# Tuning a helical minibinder against an endolysin

The starting design is an 80-residue minibinder with three helices. The first two lie across the target, an endolysin, while the third adds a small contact.

Target: MFYGLMLKEDAVVAARAVCEVIGSPATRENAVALLVETAAAETLLGELRDPTMYGAGTGLTQVDKGTFDWLKGMYANTPTADAIVKRFNIDISRTQYQELESSPVLAMIFCRLRYLRAQGAIPDTLVGRAEYWKKWYNTSAGKGTVAGYIKKVQDCGVAALLRTA

Starting binder: MDEEKIEKFHILQELLAEFYEDIYEEEFSNNSSSKEDEELYKEFQRLARKYMRITIKGKNLEELIEIAEKLIEVFIKIKK

This is the structural model for those sequences.
């Protein structure tokens, strides 16, 4: 598997750790599901590596460079950045884009930060989260579809991973 | 002391990112036909998983540095 993820259940472990630090407790469970599902939709939990980098993204969750740089700037020197350093020894202001190729934790951090910029509550259903991902993460410029998200999430067995991890 | 370790850690992270870009896990596995290559791949997988789990625990920067160095040693042997 690619992007430094050796076992699919470790995507759940990383997403949970990140959601303990970023976001509110009230949204935590839905955020964990959304992050793991996003990784499934974008890279089949690291089984698929997209060699094209033309703003298509990189890493487990395929955050693009423009988004990466924007989020670095927005969250630099914030209580959120301080919490990330304390929890993971990661200073996001010093991270380089290519580190997304090797760090599932970094990929989940930037994925979660991207969703902090979305409006509305993270839905509690798979279909709702698929629509939320399409609107706020993949967007109109992306090639993904709601149906594609759901199929990839099901193919990766994300529901079972979330129950057992 | 802590600043020196933090700086070393960031350098190691950049090196890891470069090596990961150069090596597909599938290409490495598909190209592994010798016992030595199989052992290197297993060690890579073991260290990579350990590195992620220690990052998640967040307790010991020294251990993260040590594992990152071991990963780089394995990558160098793979790229020979």
């Amino acid at each position: 598997m690619f992007y430094g993820l050796m076992l699919k259940e470790d995507a759940v472990v990383a997403a949970r750790a990140v959601c303990e630090v970023i976001g509110s407790p009230a949204t935590r469970e839905n955020a964990v599901a959304l992050l793991v599902e996003t990784a499934a939709a974008e890279t089949l939990l690291g089984e698929l590596r997209d060699p094209t980098m033309y703003g298509a993204g990189t890493g487990l969750t395929q955050v693009d460079k423009g988004t990466f740089d924007w989020l670095k700037g927005m969250y630099a020197n914030t209580p959120t950045a301080d919490a990330i350093v304390k929890r993971f020894n990661i200073d996001i202001s010093r991270t380089q884009y290519q580190e997304l190729e090797s760090s599932p934790v970094l990929a989940m951090i930037f994925c979660r930060l991207r969703y902090l910029r979305a409006q509305g509550a993270i839905p509690d259903t798979l279909v709702g989260r698929a629509e939320y991902w399409k609107k706020w993460y993949n967007t109109s410029a992306g090639k993904g579809t709601v149906a594609g998200y759901i199929k990839k999430v099901q193919d990766c067995g994300v529901a079972a991973l979330l129950r057992t991890a | 002391m802590d600043e020196e370790k933090i700086e070393k850690f960031h350098i190691l992270q950049e090196l890891l990112a470069e090596f990961y870009e150069d090596i597909y896990e599938e290409e490495f596995s598909n190209n592994s036909s010798s016992k030595e290559d199989e052992e290197l791949y297993k060690e890579f997988q073991r260290l990579a998983r350990k590195y992620m789990r220690i990052t998640i625990k967040g307790k010991n920067l020294e251990e993260l540095i040590e594992i990152a160095e071991k990963l780089i040693e394995v990558f160098i042997k793979i790229k020979k």

On helix 1, binder Glu7 forms a salt bridge with target Arg94, and binder Tyr24 rests against target Phe2 and Arg49. On helix 2, binder Arg49 and Arg53 pair with target Asp10, while binder Ile56 sits among target Val13, Ala14, Ala17 and Val105.

All structures and binding effects here come from computer models, not measurements. The parent is the best design so far, and residues are the binder's unless marked as the target's.

## Both faces of the interface

The first variant combines p.Tyr24Phe, p.Glu25Ile and p.Ile56Gln, and its predicted binding is far weaker than the parent's. No reliable pose emerges. Putting polar glutamine into Ile56's greasy site is a plausible cause, though the mutations are not tested separately.

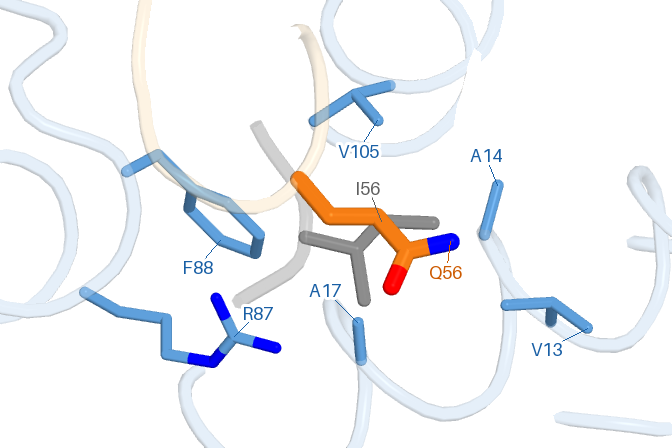
p.Ile56Gln near target Val13, Ala14, Ala17 and Val105, with the old side chain gray, the new one orange and target residues blue. Only one of the repeated predictions is pictured each time, with dashes for its possible hydrogen bonds; the text counts only contacts that most of the models share.

The pair p.His10Asn and p.Tyr24Trp is worth a look, because it impairs predicted binding. Asn10 loses histidine's contact with target Arg94, and Trp24 leaves target Phe2 and Arg49 to graze target Glu47. The binder shifts, possibly to fit the larger ring, and Glu7's salt bridge breaks.

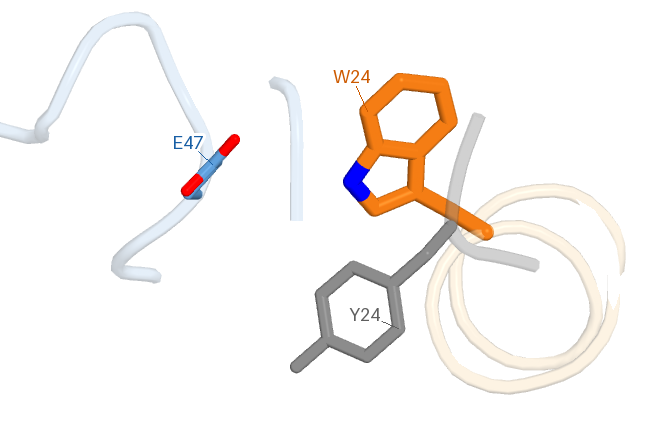
p.Tyr24Trp and target Glu47, with the old binder laid onto the new pose.

p.Glu7Arg, p.Ile56Ser and p.Leu61Phe versus the parent: a large predicted advantage to the parent. The placement becomes uncertain. Arg7 may repel target Arg94, Ser56 offers little hydrophobic surface, and Phe61 adds bulk where leucine met target Asn89.

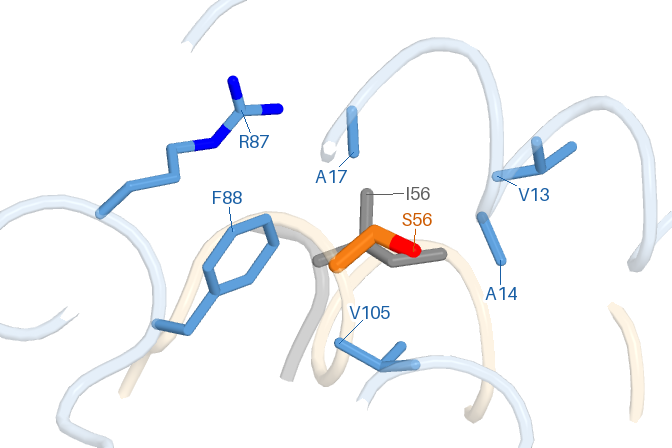
p.Ile56Ser near target Val13, Ala14, Ala17 and Val105.

Basically, p.Phe9Tyr, p.Phe44Leu and p.Gln45Lys push predicted binding downward. Tyr9 only brushes target Asn89, where phenylalanine packed, and Leu44 loses target Met6, although Lys45 keeps it. Thinner packing at both spots may be the cost.

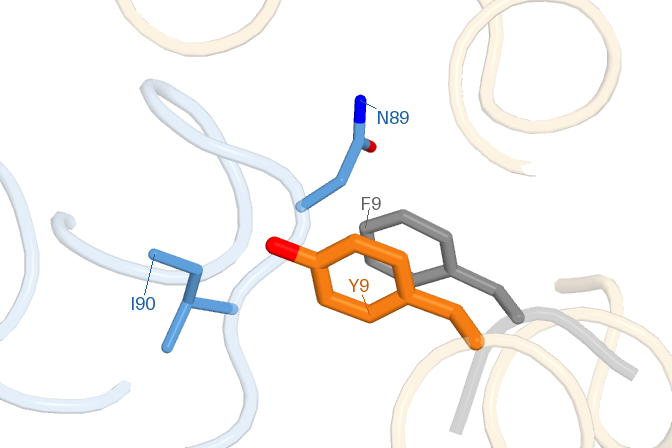
p.Phe9Tyr beside target Asn89 and Ile90.

## Around target Ser102

Placed in the parent, p.Leu16Lys, p.Tyr20Phe and p.Leu61Trp shift predicted binding sharply for the worse. Tyr20 had rested on target Gly4 and Ser102, with Leu16 just reaching the latter. Without a dependable pose, contacts cannot show whether the new charge, missing hydroxyl or bulky tryptophan matters most.

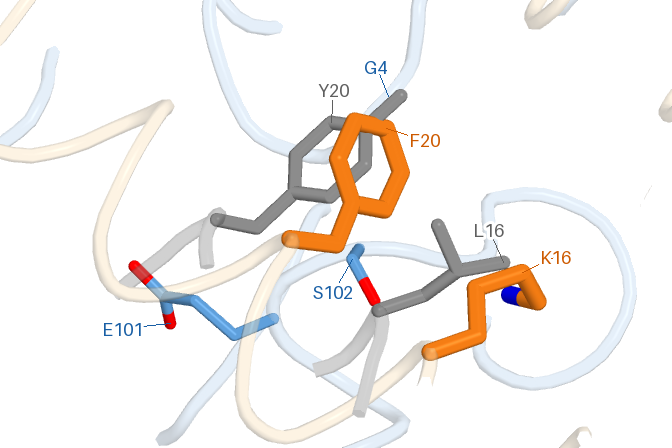
p.Tyr20Phe and p.Leu16Lys near target Gly4, Glu101 and Ser102.

For the variant carrying p.Leu16Phe and p.Ala17Glu, modelled binding is far weaker than the parent's. It finds no settled position. Ala17 fitted against target Gln98 and Glu99, so glutamate probably brings both crowding and repulsion.

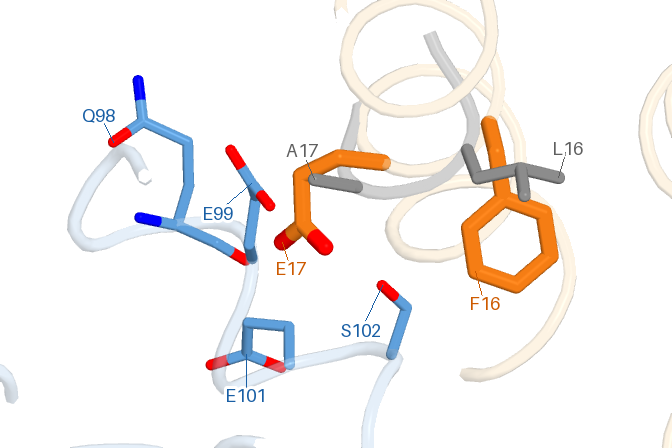
p.Ala17Glu and p.Leu16Phe near target Gln98, Glu99 and Ser102, with the variant laid onto the earlier pose.

Next come p.Tyr20Lys, p.Ala48Met and p.Ile56Glu, which severely impair predicted binding. The model cannot place this binder convincingly. It loses an aromatic ring, gains bulk facing target Met6, and carries a charge at hydrophobic position 56, any of which could hurt.

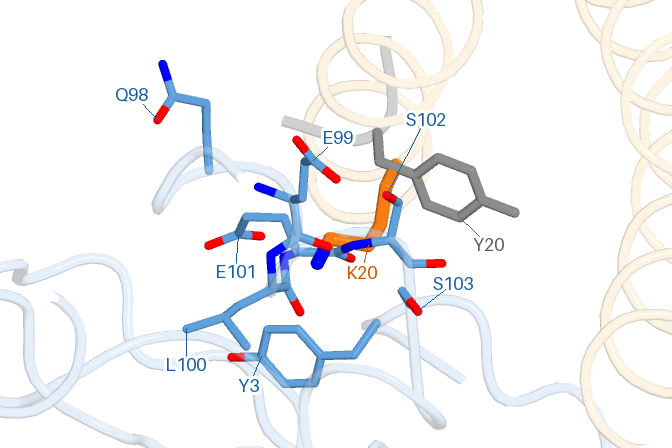
p.Tyr20Lys near target Tyr3, Glu101 and Ser102, with the variant laid onto the earlier pose.

## The patch around target Val13

p.Glu18Lys and p.Met52Phe versus the parent: predicted advantage to the variant, which becomes the new parent. Met52 touched target Asp10 and Pro104, and the broad Phe52 ring also reaches target Val13, Ala14 and Val105. Position 18 makes no steady contact either way, so the ring is the likelier cause. Glu7's salt bridge and Phe44's contact with target Met6 drop out.

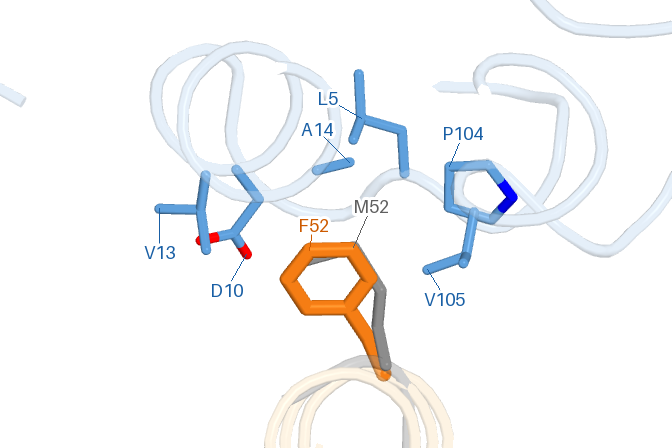
p.Met52Phe among target Asp10, Val13, Ala14, Pro104 and Val105.

In short, p.Glu14Ile, p.Leu16Ile and p.Ile56Val push predicted binding upward, and all are carried forward. Ile14 keeps target Gln96 and adds target Glu99, probably helped by removing a negative charge near that acid. Ile16 grazes target Ser102, and Gln13 gains a hydrogen bond to target Glu99. Val56 touches less than isoleucine did, but retains target Val13 and the backbone hydrogen bond to target Arg87.

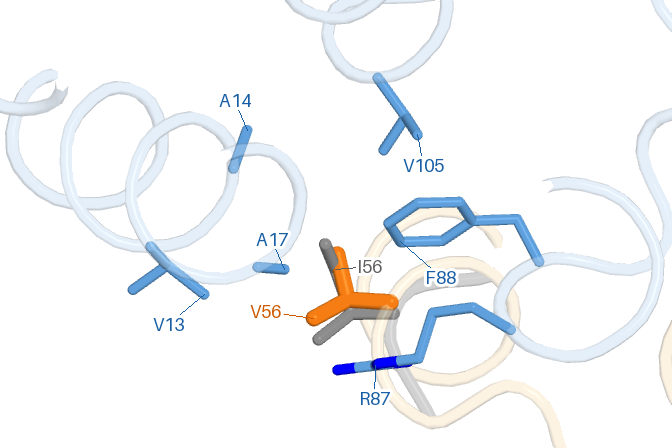
p.Ile56Val near target Val13, Arg87 and Val105.

Added to this parent, p.Glu21Ala and p.Phe52Tyr shift predicted binding unfavorably. Ala21 removes a like-charge pairing with target Glu101, but also the packing there. Tyr52 hydrogen-bonds to the backbone of target Asp10 yet loses target Val13. The new bond apparently does not repay the lost packing.

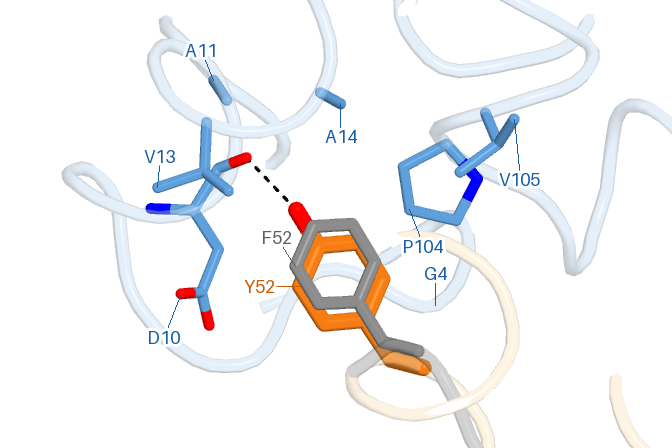
p.Phe52Tyr near target Asp10, Val13, Ala14 and Pro104.

## Around target Arg94

With p.His10Trp, p.Ala17Gln and p.Thr55Ile, expected binding is far weaker than the parent's. Trp10 adds target Thr95 but loses histidine's hydrogen bond to the backbone of target Asp91. Gln17 leaves target Gln98 for target Glu99 and Ser102, while Ile55 stays on target Val105. Gln13 and Ile14 lose their contacts, suggesting that bigger side chains disturb the fit of helix 1.

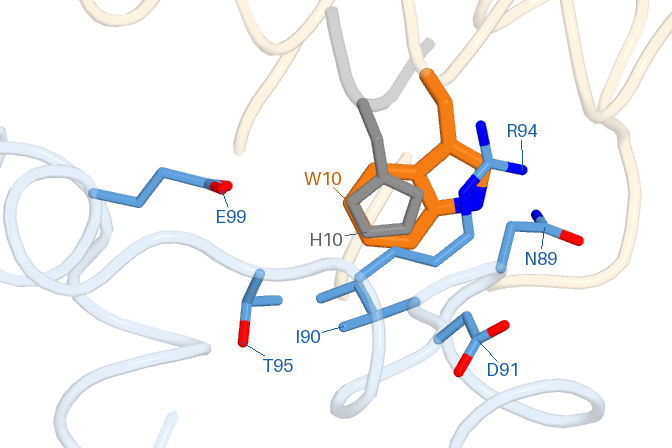
p.His10Trp near target Ile90, Asp91, Arg94 and Thr95.

Consider p.His10Ser with p.Arg49Leu, which improves predicted binding and becomes the parent. Ser10 keeps only target Arg94. Leu49 gives up the salt bridge to target Asp10 but stays on target Met6 and Leu7, which suit a hydrophobic side chain. Met1 now reaches target Val85 and Glu7 packs against target Arg94, perhaps because serine lets the helix settle closer.

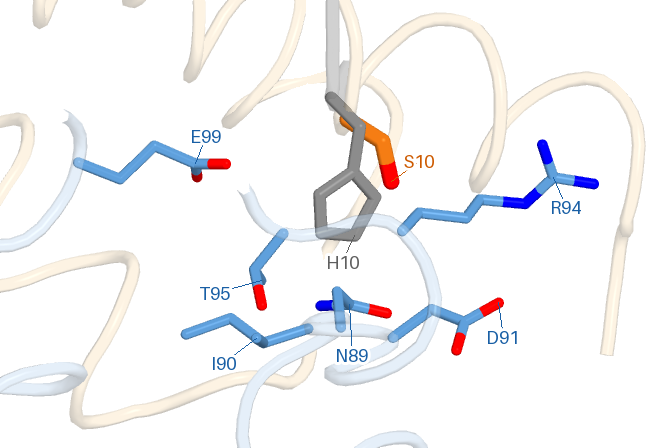
p.His10Ser near target Ile90, Asp91 and Arg94.

p.Ile6Val and p.Phe9Arg versus the parent: the prediction favors the parent. Both positions leave target Asn89, with Val6 moving to target Arg94 and Arg9 forming a salt bridge with target Glu99. Glu7 and Ser10 stop packing on target Arg94. The new polar contacts seem a poor trade.

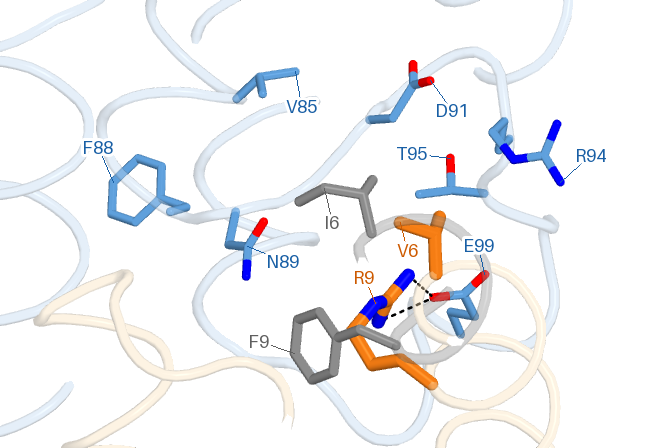
p.Phe9Arg and p.Ile6Val near target Asn89, Arg94 and Glu99.

## The edges of the site

Basically, p.Met1Leu and p.Tyr24Asp push predicted binding nowhere, so the parent stays. Leu1 keeps target Val85. Asp24 only skims target Arg49, losing target Phe2 and tyrosine's hydrogen bonds to the backbone of target Tyr3 and Gly4. Neighbors may compensate: Glu25 picks up target Phe2, and Glu21 gains a backbone hydrogen bond with target Arg49.

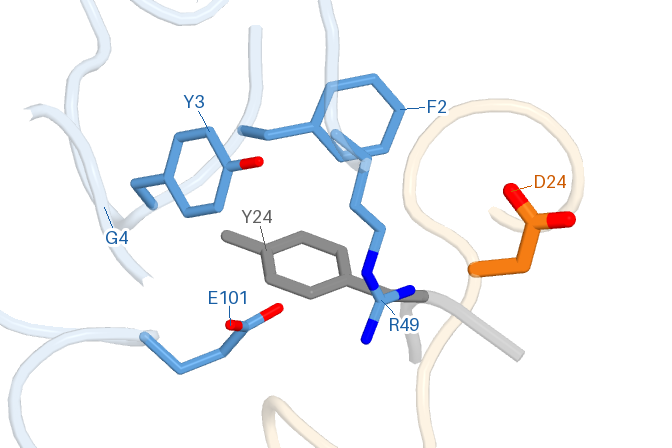
p.Tyr24Asp near target Phe2, Tyr3, Gly4 and Arg49.

Introduced into the parent, p.Ile6Asn and p.Val56Leu shift predicted binding steeply downward. Asn6 leaves target Asn89 and hardly reaches target Arg94. Leu56 adds target Val105, but the binder moves, and Met1 and Glu7 lose their partners. Either the polar asparagine or leucine's different branching could be responsible.

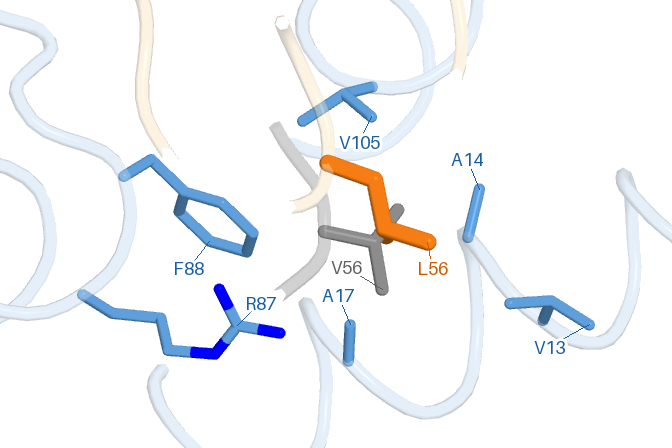
p.Val56Leu near target Val13, Arg87 and Val105.

## What the target wants

The best design carries p.His10Ser, p.Glu14Ile, p.Leu16Ile, p.Glu18Lys, p.Arg49Leu, p.Met52Phe and p.Ile56Val. Its modelled interface is confident, and it is predicted to bind far better than the start.

Final binder: MDEEKIEKFSILQILIAKFYEDIYEEEFSNNSSSKEDEELYKEFQRLALKYFRITVKGKNLEELIEIAEKLIEVFIKIKK

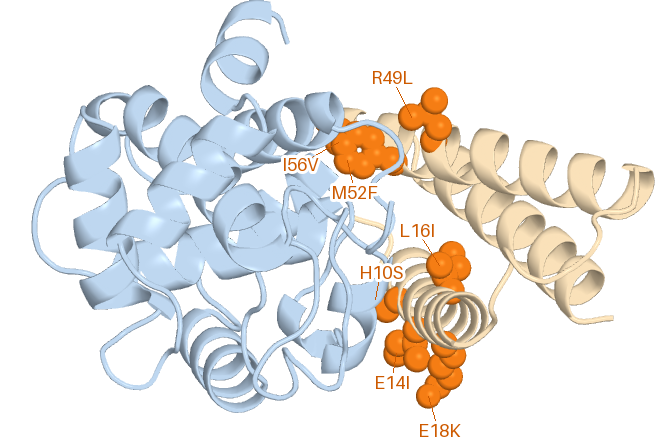
The final complex, with the target pale blue, the binder pale orange and side chains that differ from the start as orange spheres.

Mutations always came in groups, so preferences at single positions are inferences. On helix 2, the predictions favor Phe52 over the target's Val13, Ala14, Pro104 and Val105 patch, beside a beta-branched hydrophobic residue at 56. Leu49 suits target Met6 and Leu7, while Arg53 supplies the salt bridge to target Asp10.

On helix 1, they favor hydrophobic Ile6 and Phe9 against target Asn89, Glu7 and a small Ser10 by target Arg94, and Ile14 against target Gln96 and Glu99. Position 17 looks best kept small and Tyr20 retained, whereas position 24 can do without its ring.

The predictions argue against polar or charged residues at 56, bulk at 17 or 61, and giving up established packing for a new hydrogen bond or salt bridge.